# Substitutions in a minibinder against a PadR-like regulator

The target is a putative PadR-like family transcriptional regulator from Actinomycetes, and the sequence used may represent one domain of the protein.

Target sequence: MPKAMREPTFWILTALAGGTQHGYGVIQQVSHLTGGQVTLLAGTLYAALDRLAVEGLVEIDREEVVDGRTRRYYRLSSGGRAALTDETERLQRNAKTARQQLYGPSTAPAREGLNPA

Starting minibinder, 93 residues: GIEVIQGEDEARVTFDVVDEDGNIKPFVVDLVRVGEDLVYVAFTLKEDPGYTPPSVYVRSEKELEDAIEKIAKKLKIKISDEAVDKILEVYNQ

Folding the sequences together gives this model.
């Protein structure tokens, strides 16, 4: 089983799957998508974006210089889309398993003593 | 004063700075552990409307201290000794 994706990474990739965005745009989109339950610190976001770019999961789409300041736009790479797809499938499997335990006909199998003979 | 939010792999130090015109501005330093000995540090004015903040990767307290001095000069702000000490304290936690 592949390692679980960290929650900030999952939401950053999810936000970028919806389109190219600059860094604060990603923060705003993550907050919007999660109903305010996930609010990324700016440093956390930019550290993650830099790491994800090194790993090939996001790409710098373009940079603009406005009034001597840099605005960097990010997009989801094909590798990032694949990674997000894989994590989505993992989460779906986990959710299905949890629901089966919560709502299945028998949620706690009887404990048995095994007799080796 | 100086406010600190500390998590397992990240911390935020917030304090006021004085710019070259004498105006008081809120300033944020984010420290994010990104490797065993590697910390990402971002320096943000709170009114940042989507510009990429200046940042640096540091591997030691000395590198962080040097980066703070360099960034303060670049941004033309004065960072108090108390704020510097707090940032370094947080880095060592």
């Amino acid at each position: 089983m592949p390692k679980a994706m960290r929650e900030p990474t999952f939401w950053i990739l999810t936000a970028l799957a919806g389109g190219t965005q600059h860094g604060y745009g990603v923060i705003q989109q993550v907050s919007h998508l999660t109903g305010g339950q996930v609010t990324l610190l700016a440093g956390t976001l930019y550290a993650a974006l830099d790491r994800l770019a090194v790993e090939g999961l996001v790409e710098i789409d373009r940079e603009e210089v406005v009034d001597g300041r840099t605005r960097r736009y990010y997009r989801l790479s094909s590798g990032g889309r694949a990674a997000l797809t894989d994590e989505t499938e993992r989460l779906q499997r986990n959710a299905k398993t949890a629901r089966q335990q919560l709502y299945g006909p028998s949620t706690a199998p009887a404990r048995e003593g095994l007799n080796p003979a | 004063g100086i406010e600190v939010i500390q998590g397992e792999d990240e911390a935020r130090v917030t304090f006021d700075v004085v710019d070259e015109d004498g105006n008081i501005k809120p300033f944020v330093v984010d420290l994010v552990r990104v490797g065993e000995d590697l910390v990402y540090v971002a320096f943000t004015l709170k009114e940042d409307p989507g510009y990429t903040p200046p940042s640096v990767y540091v591997r030691s307290e000395k590198e962080l201290e040097d980066a703070i001095e360099k960034i303060a000069k670049k941004l033309k702000i004065k960072i108090s000794d108390e704020a510097v000490d707090k940032i370094l304290e947080v880095y060592n936690q």

The site on the target combines a helical surface (Tyr24, Ala42, Gly43, Thr44, Tyr46, Ala47 and Asp50), the loop residues His22 and Leu41, and a strand running from Arg69 to Arg72. The binder meets it with a β-sheet and an adjoining loop.

All structures and binding outcomes here are computed, and none is measured experimentally. Each design is built from and compared with the reference, meaning the best design so far, which is initially the starting sequence.

## 1. V32H

With V32H, the modelled interface deteriorates sharply. In the reference, Val32 on the binder's third strand rests against Gly43, Thr44 and Ala47 of the target. The variant has no reliably placed complex. These small target residues bring the helix backbone close to the sheet, probably leaving little room for a larger, polar imidazole ring.

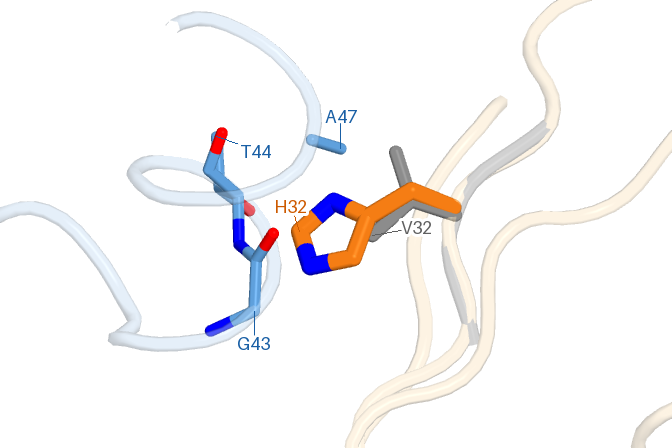
V32H overlaid on the reference pose near Gly43, Thr44 and Ala47, with the old side chain in gray, the new one in orange and target residues in blue. These views use one predicted model apiece and draw its polar contacts as dashes; the text counts only contacts that most of the models share.

## 2. R12V and V32L

The design carrying R12V and V32L is expected to be a much weaker binder, and its position on the target is uncertain. Arg12, on the binder's second strand, originally lies against the target's Leu41, which a short valine may not reach. Leucine keeps position 32 nonpolar but could crowd the helix. Either substitution, or both, may be responsible.

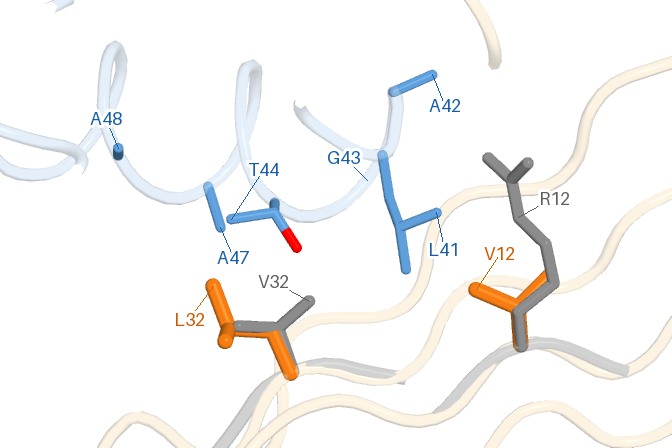
V32L and R12V overlaid on the reference pose, with target residues including Leu41, Gly43, Thr44 and Ala47.

## 3. Y40W and T52A

Together, Y40W and T52A are predicted to diminish binding greatly. In the reference, Tyr40 on the binder's fourth strand covers the target's Tyr46 and Ala47. The binder's loop residue Thr52 also touches Tyr46 and forms a backbone hydrogen bond with target Thr70. No dependable pose emerges for the variant. Tryptophan may be too bulky and alanine may offer too little packing, but their effects are not separated.

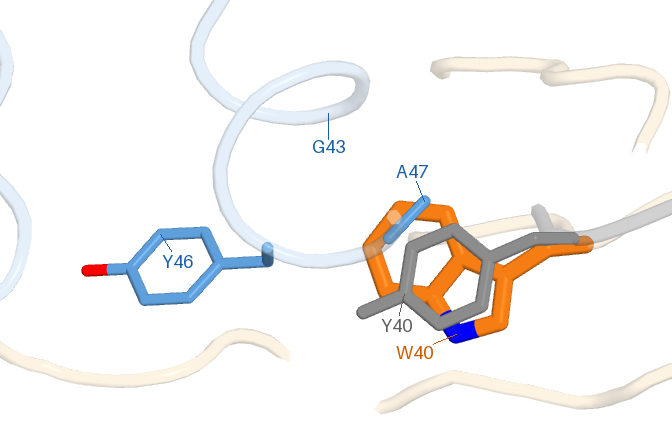
Y40W beside target residues Gly43, Tyr46 and Ala47.

## 4. Y40K and V90I

Combining Y40K with V90I gives a far poorer predicted binder, again without a well-defined complex. Lysine replaces the aromatic ring over target Tyr46 and Ala47 with a flexible, charged chain. Val90, in the binder's second helix, has no consistent target contact in the reference. Losing the ring is therefore the likelier cause, although an internal effect of isoleucine cannot be excluded.

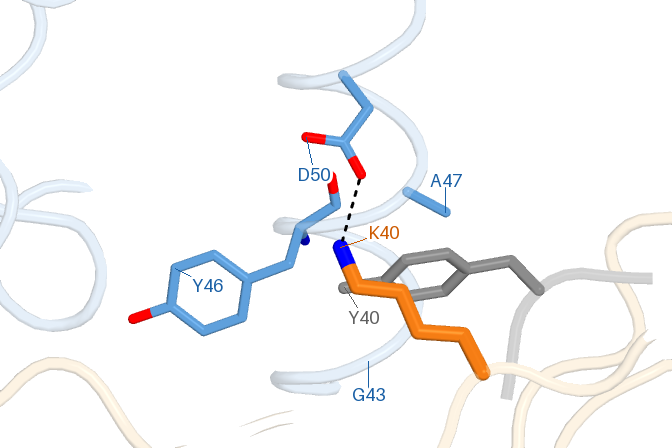
Y40K with target residues Gly43, Tyr46, Ala47 and Asp50.

## 5. E10D

E10D is predicted to boost binding substantially. Glu10, on the binder's second strand, packs against target Leu41 and Thr44 and forms a hydrogen bond with Thr44. Asp10 keeps that bond and the Leu41 contact but no longer packs against Thr44. One methylene shorter, it may hold the same carboxylate in place with less flexibility and let the sheet settle more closely. This design becomes the reference.

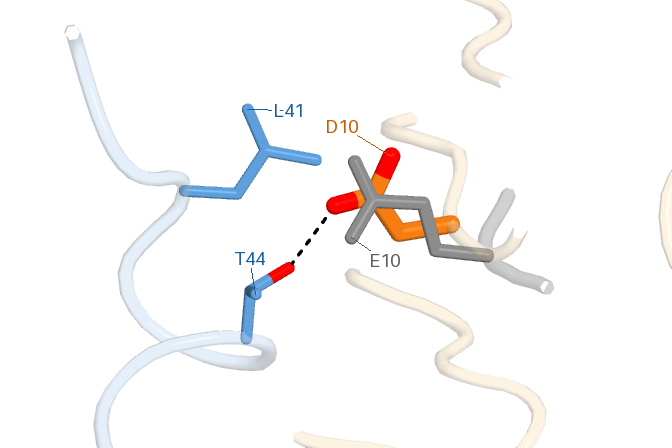
E10D next to target residues Leu41 and Thr44.

## 6. R12E

R12E is expected to reduce affinity. Glutamate touches target Leu41, as arginine does. Elsewhere, binder Asp30 gains packing against target Ala42, while binder Tyr51 loses its contact with target Arg71. The charge reversal may shift the binder slightly, but the contacts at position 12 do not explain the decline. Arg12 stays.

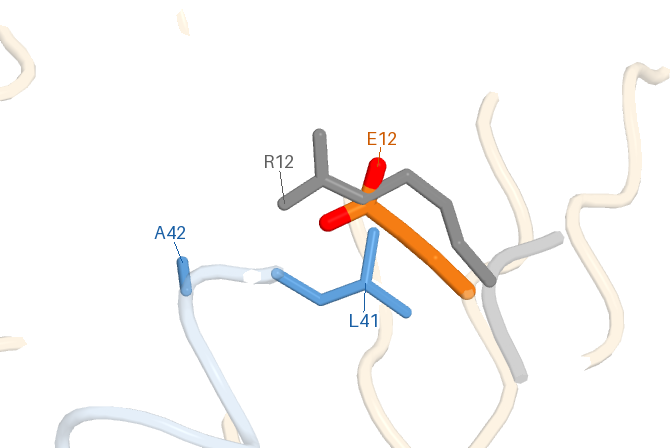
R12E beside target residues Leu41 and Ala42.

## 7. D30H and Y40R

When D30H and Y40R are introduced, the modelled interface deteriorates severely, and the binder cannot be placed with confidence. In the reference, Asp30 on the third strand forms hydrogen bonds with the backbone of target Ala42 and Gly43, while Tyr40 covers Gly43, Tyr46 and Ala47. A small carboxylate suits the exposed amides at the start of a helix, and histidine probably substitutes poorly. The simultaneous loss of the tyrosine ring prevents a firm attribution.

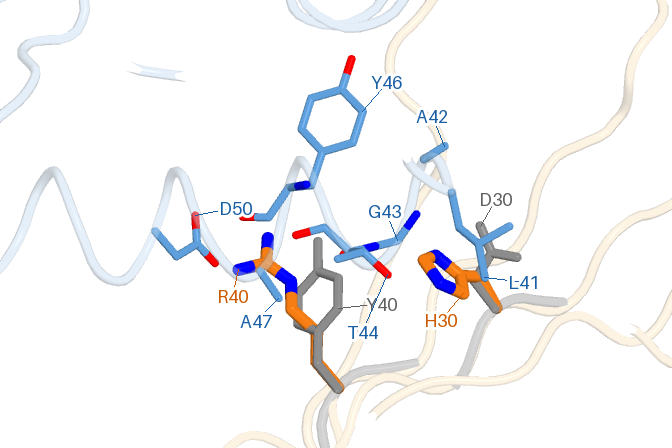
Y40R and D30H overlaid on the reference pose, with target residues including Ala42, Gly43, Tyr46 and Ala47.

## 8. A11E

A11E yields a much poorer predicted binder. Ala11, on the binder's second strand, only grazes target Leu41, and glutamate makes no lasting contact with the target. So small a contact change does not account for the result. Because neighbouring strand residues point to opposite faces, the added charge may instead disturb the binder's own packing behind Asp10 and Arg12.

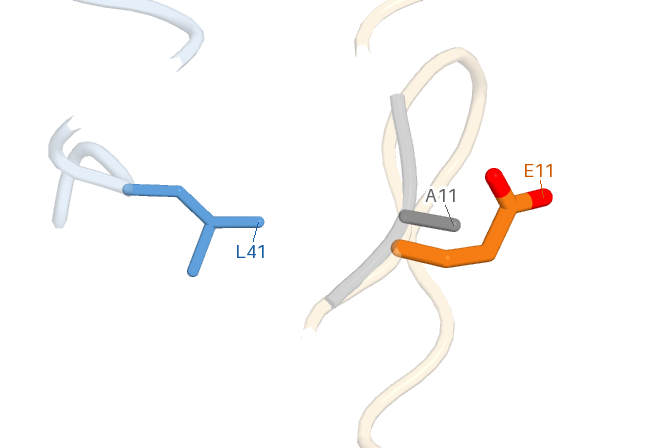
A11E near target Leu41.

## 9. R12K

R12K is expected to reduce affinity drastically. The reference has Arg12 against target Leu41, whereas the lysine variant adopts no trustworthy pose. Positive charge alone thus appears insufficient. Arginine's length or flat guanidinium group may matter, although the contacts do not show why lysine fares worse than glutamate.

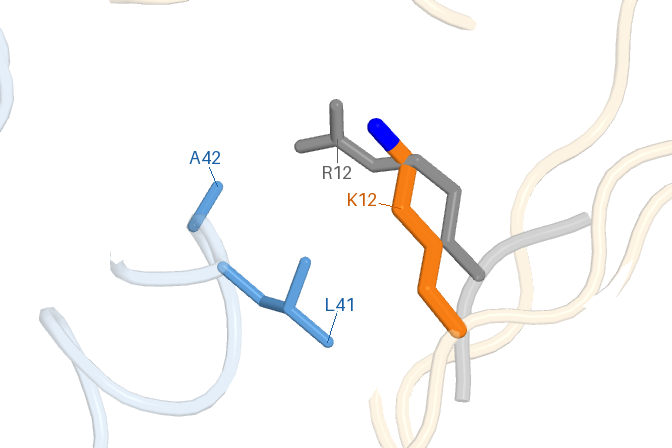
R12K with target residues Leu41 and Ala42.

## 10. L45F and P49E

The pair L45F and P49E is expected to enhance affinity. In the binder's loop, Pro49 packs against target Tyr24. Glu49 retains this packing and adds a hydrogen bond to Tyr24, which a proline side chain cannot form. Binder Thr52 also gains packing against target Thr70. Position 45, on the fourth strand, has no consistent target contact as leucine or phenylalanine. The new bond is a plausible source of the gain, but Phe45 could contribute through the fold. Both substitutions pass into the new reference.

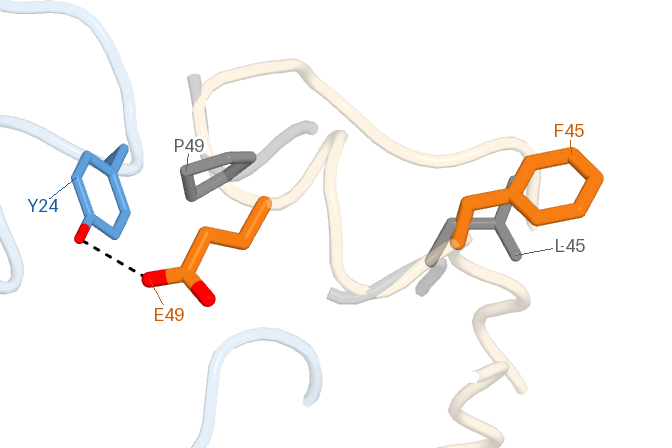
P49E and L45F, shown with target Tyr24.

## 11. D10L and D30S

D10L with D30S is predicted to diminish binding markedly. Leu10 still touches target Leu41 but cannot form the hydrogen bond to Thr44. Ser30 loses the bond to the target's Gly43 backbone and only brushes that residue. Binder Val32 also loses contact with Thr44, Tyr40 loses contact with Gly43, and Glu49 loses its bond to Tyr24. Removing both carboxylates appears to loosen the wider interface, with the share of each unknown.

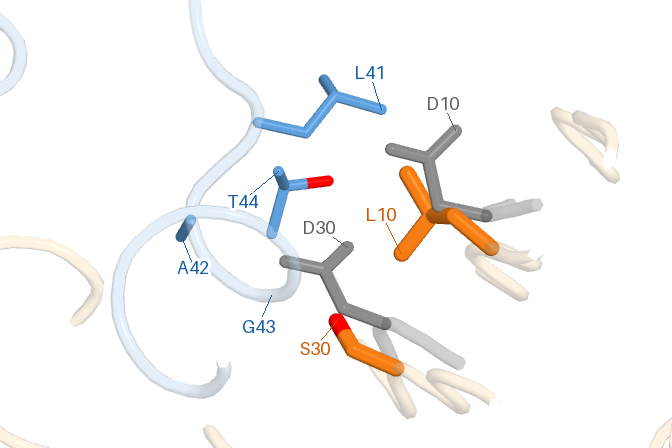
D10L and D30S near target residues Leu41, Ala42, Gly43 and Thr44.

## 12. R12Q and Y51L

With R12Q and Y51L, the design is expected to be a weaker binder. Gln12 keeps the contact with target Leu41, which binder Ile5 now also touches. Tyr51 lies along the target's Arg69, Thr70 and Arg71. Leu51 keeps both arginine contacts, reaches Val66 and gains a backbone hydrogen bond to target Tyr46, but both it and binder Thr52 lose packing against Thr70. The new contacts apparently do not offset the loss of the arginine, the aromatic ring or both.

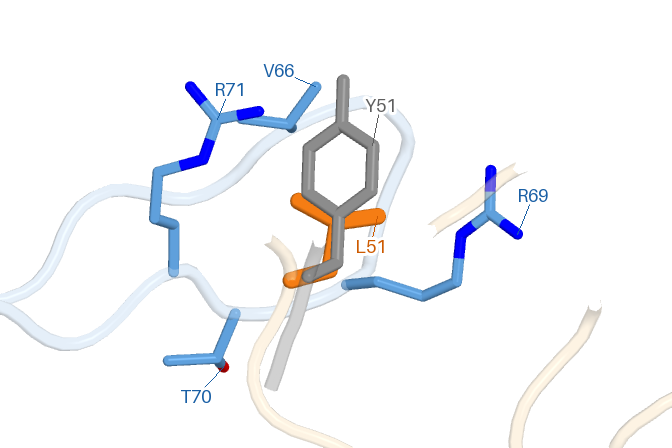
Y51L against target residues Val66, Arg69, Thr70 and Arg71.

## 13. D30Q and P53I

The D30Q and P53I design is a far poorer predicted binder, with no reliable placement on the target. Glutamine is longer than Asp30 and uncharged, so it may be less suited to bonding with the target's Gly43 backbone. Isoleucine replaces the loop proline that packs against target Tyr46, removing a backbone constraint. Both explanations remain possible.

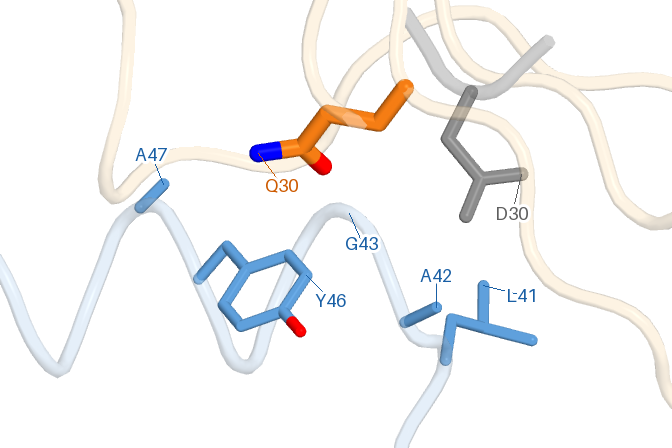
D30Q with target residues including Ala42, Gly43 and Tyr46.

## 14. D10N and E49K

D10N and E49K together are expected to lower affinity considerably. Asn10 preserves the hydrogen bond to target Thr44 but loses Leu41. Lys49 still rests against target Tyr24, without the hydrogen bond. Binder Arg12, Val32 and Tyr40 lose their contacts with Leu41, Thr44 and Gly43, respectively. Both substitutions make the binder less negative, which may be unfavourable at an arginine-rich site, but neither is isolated.

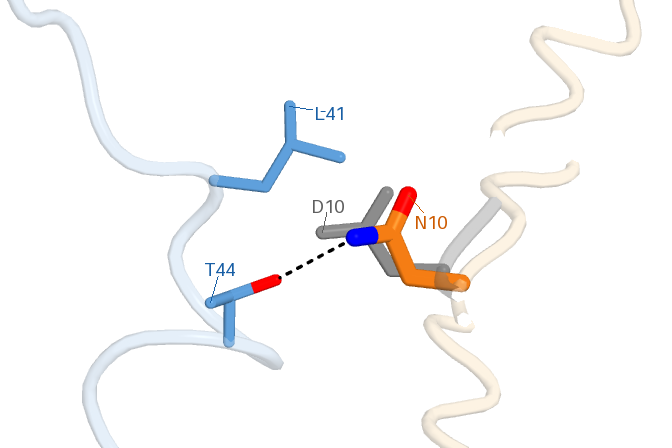
D10N beside target residues Leu41 and Thr44.

## 15. Y51F

Y51F leaves predicted binding essentially unchanged. Phenylalanine lies along target Arg69, Thr70 and Arg71 just as tyrosine does, suggesting that the ring supplies the packing and the hydroxyl adds little. The reference keeps Tyr51.

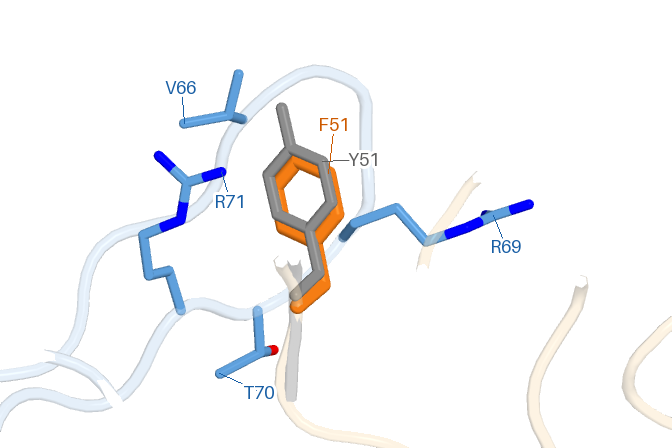
Y51F alongside target residues Val66, Arg69, Thr70 and Arg71.

## 16. D10N and A11V

After D10N and A11V, the modelled interface deteriorates greatly. Asn10 keeps both the Leu41 contact and the Thr44 hydrogen bond on the target, while Val11 loses alanine's marginal contact with Leu41. Binder Arg12 separates from Leu41, Tyr40 from Gly43, and Glu49 loses its bond to Tyr24. Both asparagine designs fare poorly, consistent with a role for charge at position 10. However, enlarging Ala11 is also unfavourable in design 8, so valine may contribute.

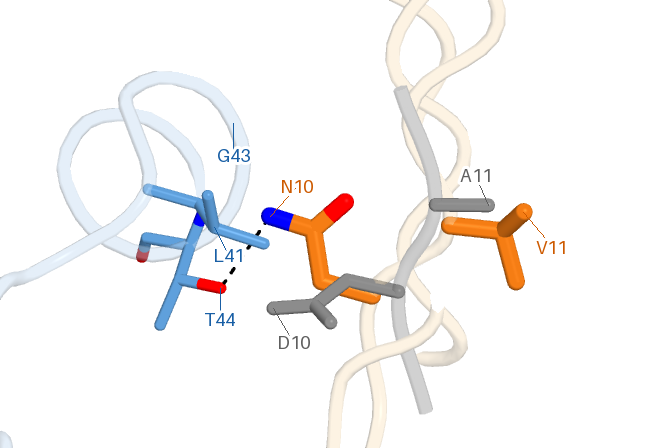
D10N and A11V with target residues Leu41, Gly43 and Thr44.

## Final design and requirements of the site

Design 10 is the best overall. It carries E10D, L45F and P49E, has a confidently modelled interface, and is expected to be a much stronger binder than the starting design.

Final sequence: GIEVIQGEDDARVTFDVVDEDGNIKPFVVDLVRVGEDLVYVAFTFKEDEGYTPPSVYVRSEKELEDAIEKIAKKLKIKISDEAVDKILEVYNQ

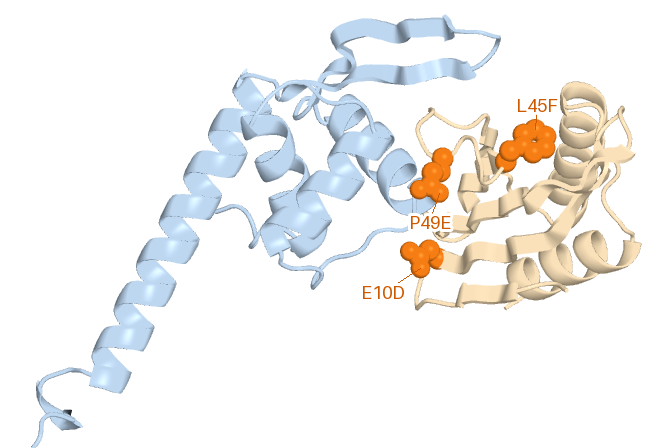
The whole final complex, with the target in pale blue, the binder in pale orange and side chains that differ from the start as orange spheres.

At the start of the target helix, the predictions favor short acidic side chains: binder Asp10 bonded to Thr44, and Asp30 bonded to the Gly43 backbone. Aspartate outperforms glutamate at position 10 in isolation, whereas the evidence for Asp30 comes from paired substitutions. Along the helix, they favor a compact, nonpolar Val32 over Gly43, Thr44 and Ala47, and Tyr40 against Tyr46 and Ala47. Beside target Leu41, arginine is preferred at position 12, with a small alanine at 11.

In the binder's loop, the predictions favor Glu49 bonded to target Tyr24, tested together with Phe45, and accept either tyrosine or phenylalanine at 51 along Arg69 to Arg71. The final model also retains a salt bridge from Asp48 to target Arg69, backbone pairing of Thr52 with Thr70, Pro53 against Tyr46, and a hydrogen bond from Tyr57 to target Asp50, although none is tested alone.

The predictions argue against enlarging positions 11 or 32 and against replacing Arg12, even with lysine. On the less direct evidence of paired substitutions, they also disfavor exchanging Tyr40 for a basic or bulkier residue and removing the carboxylates at positions 10, 30 and 49.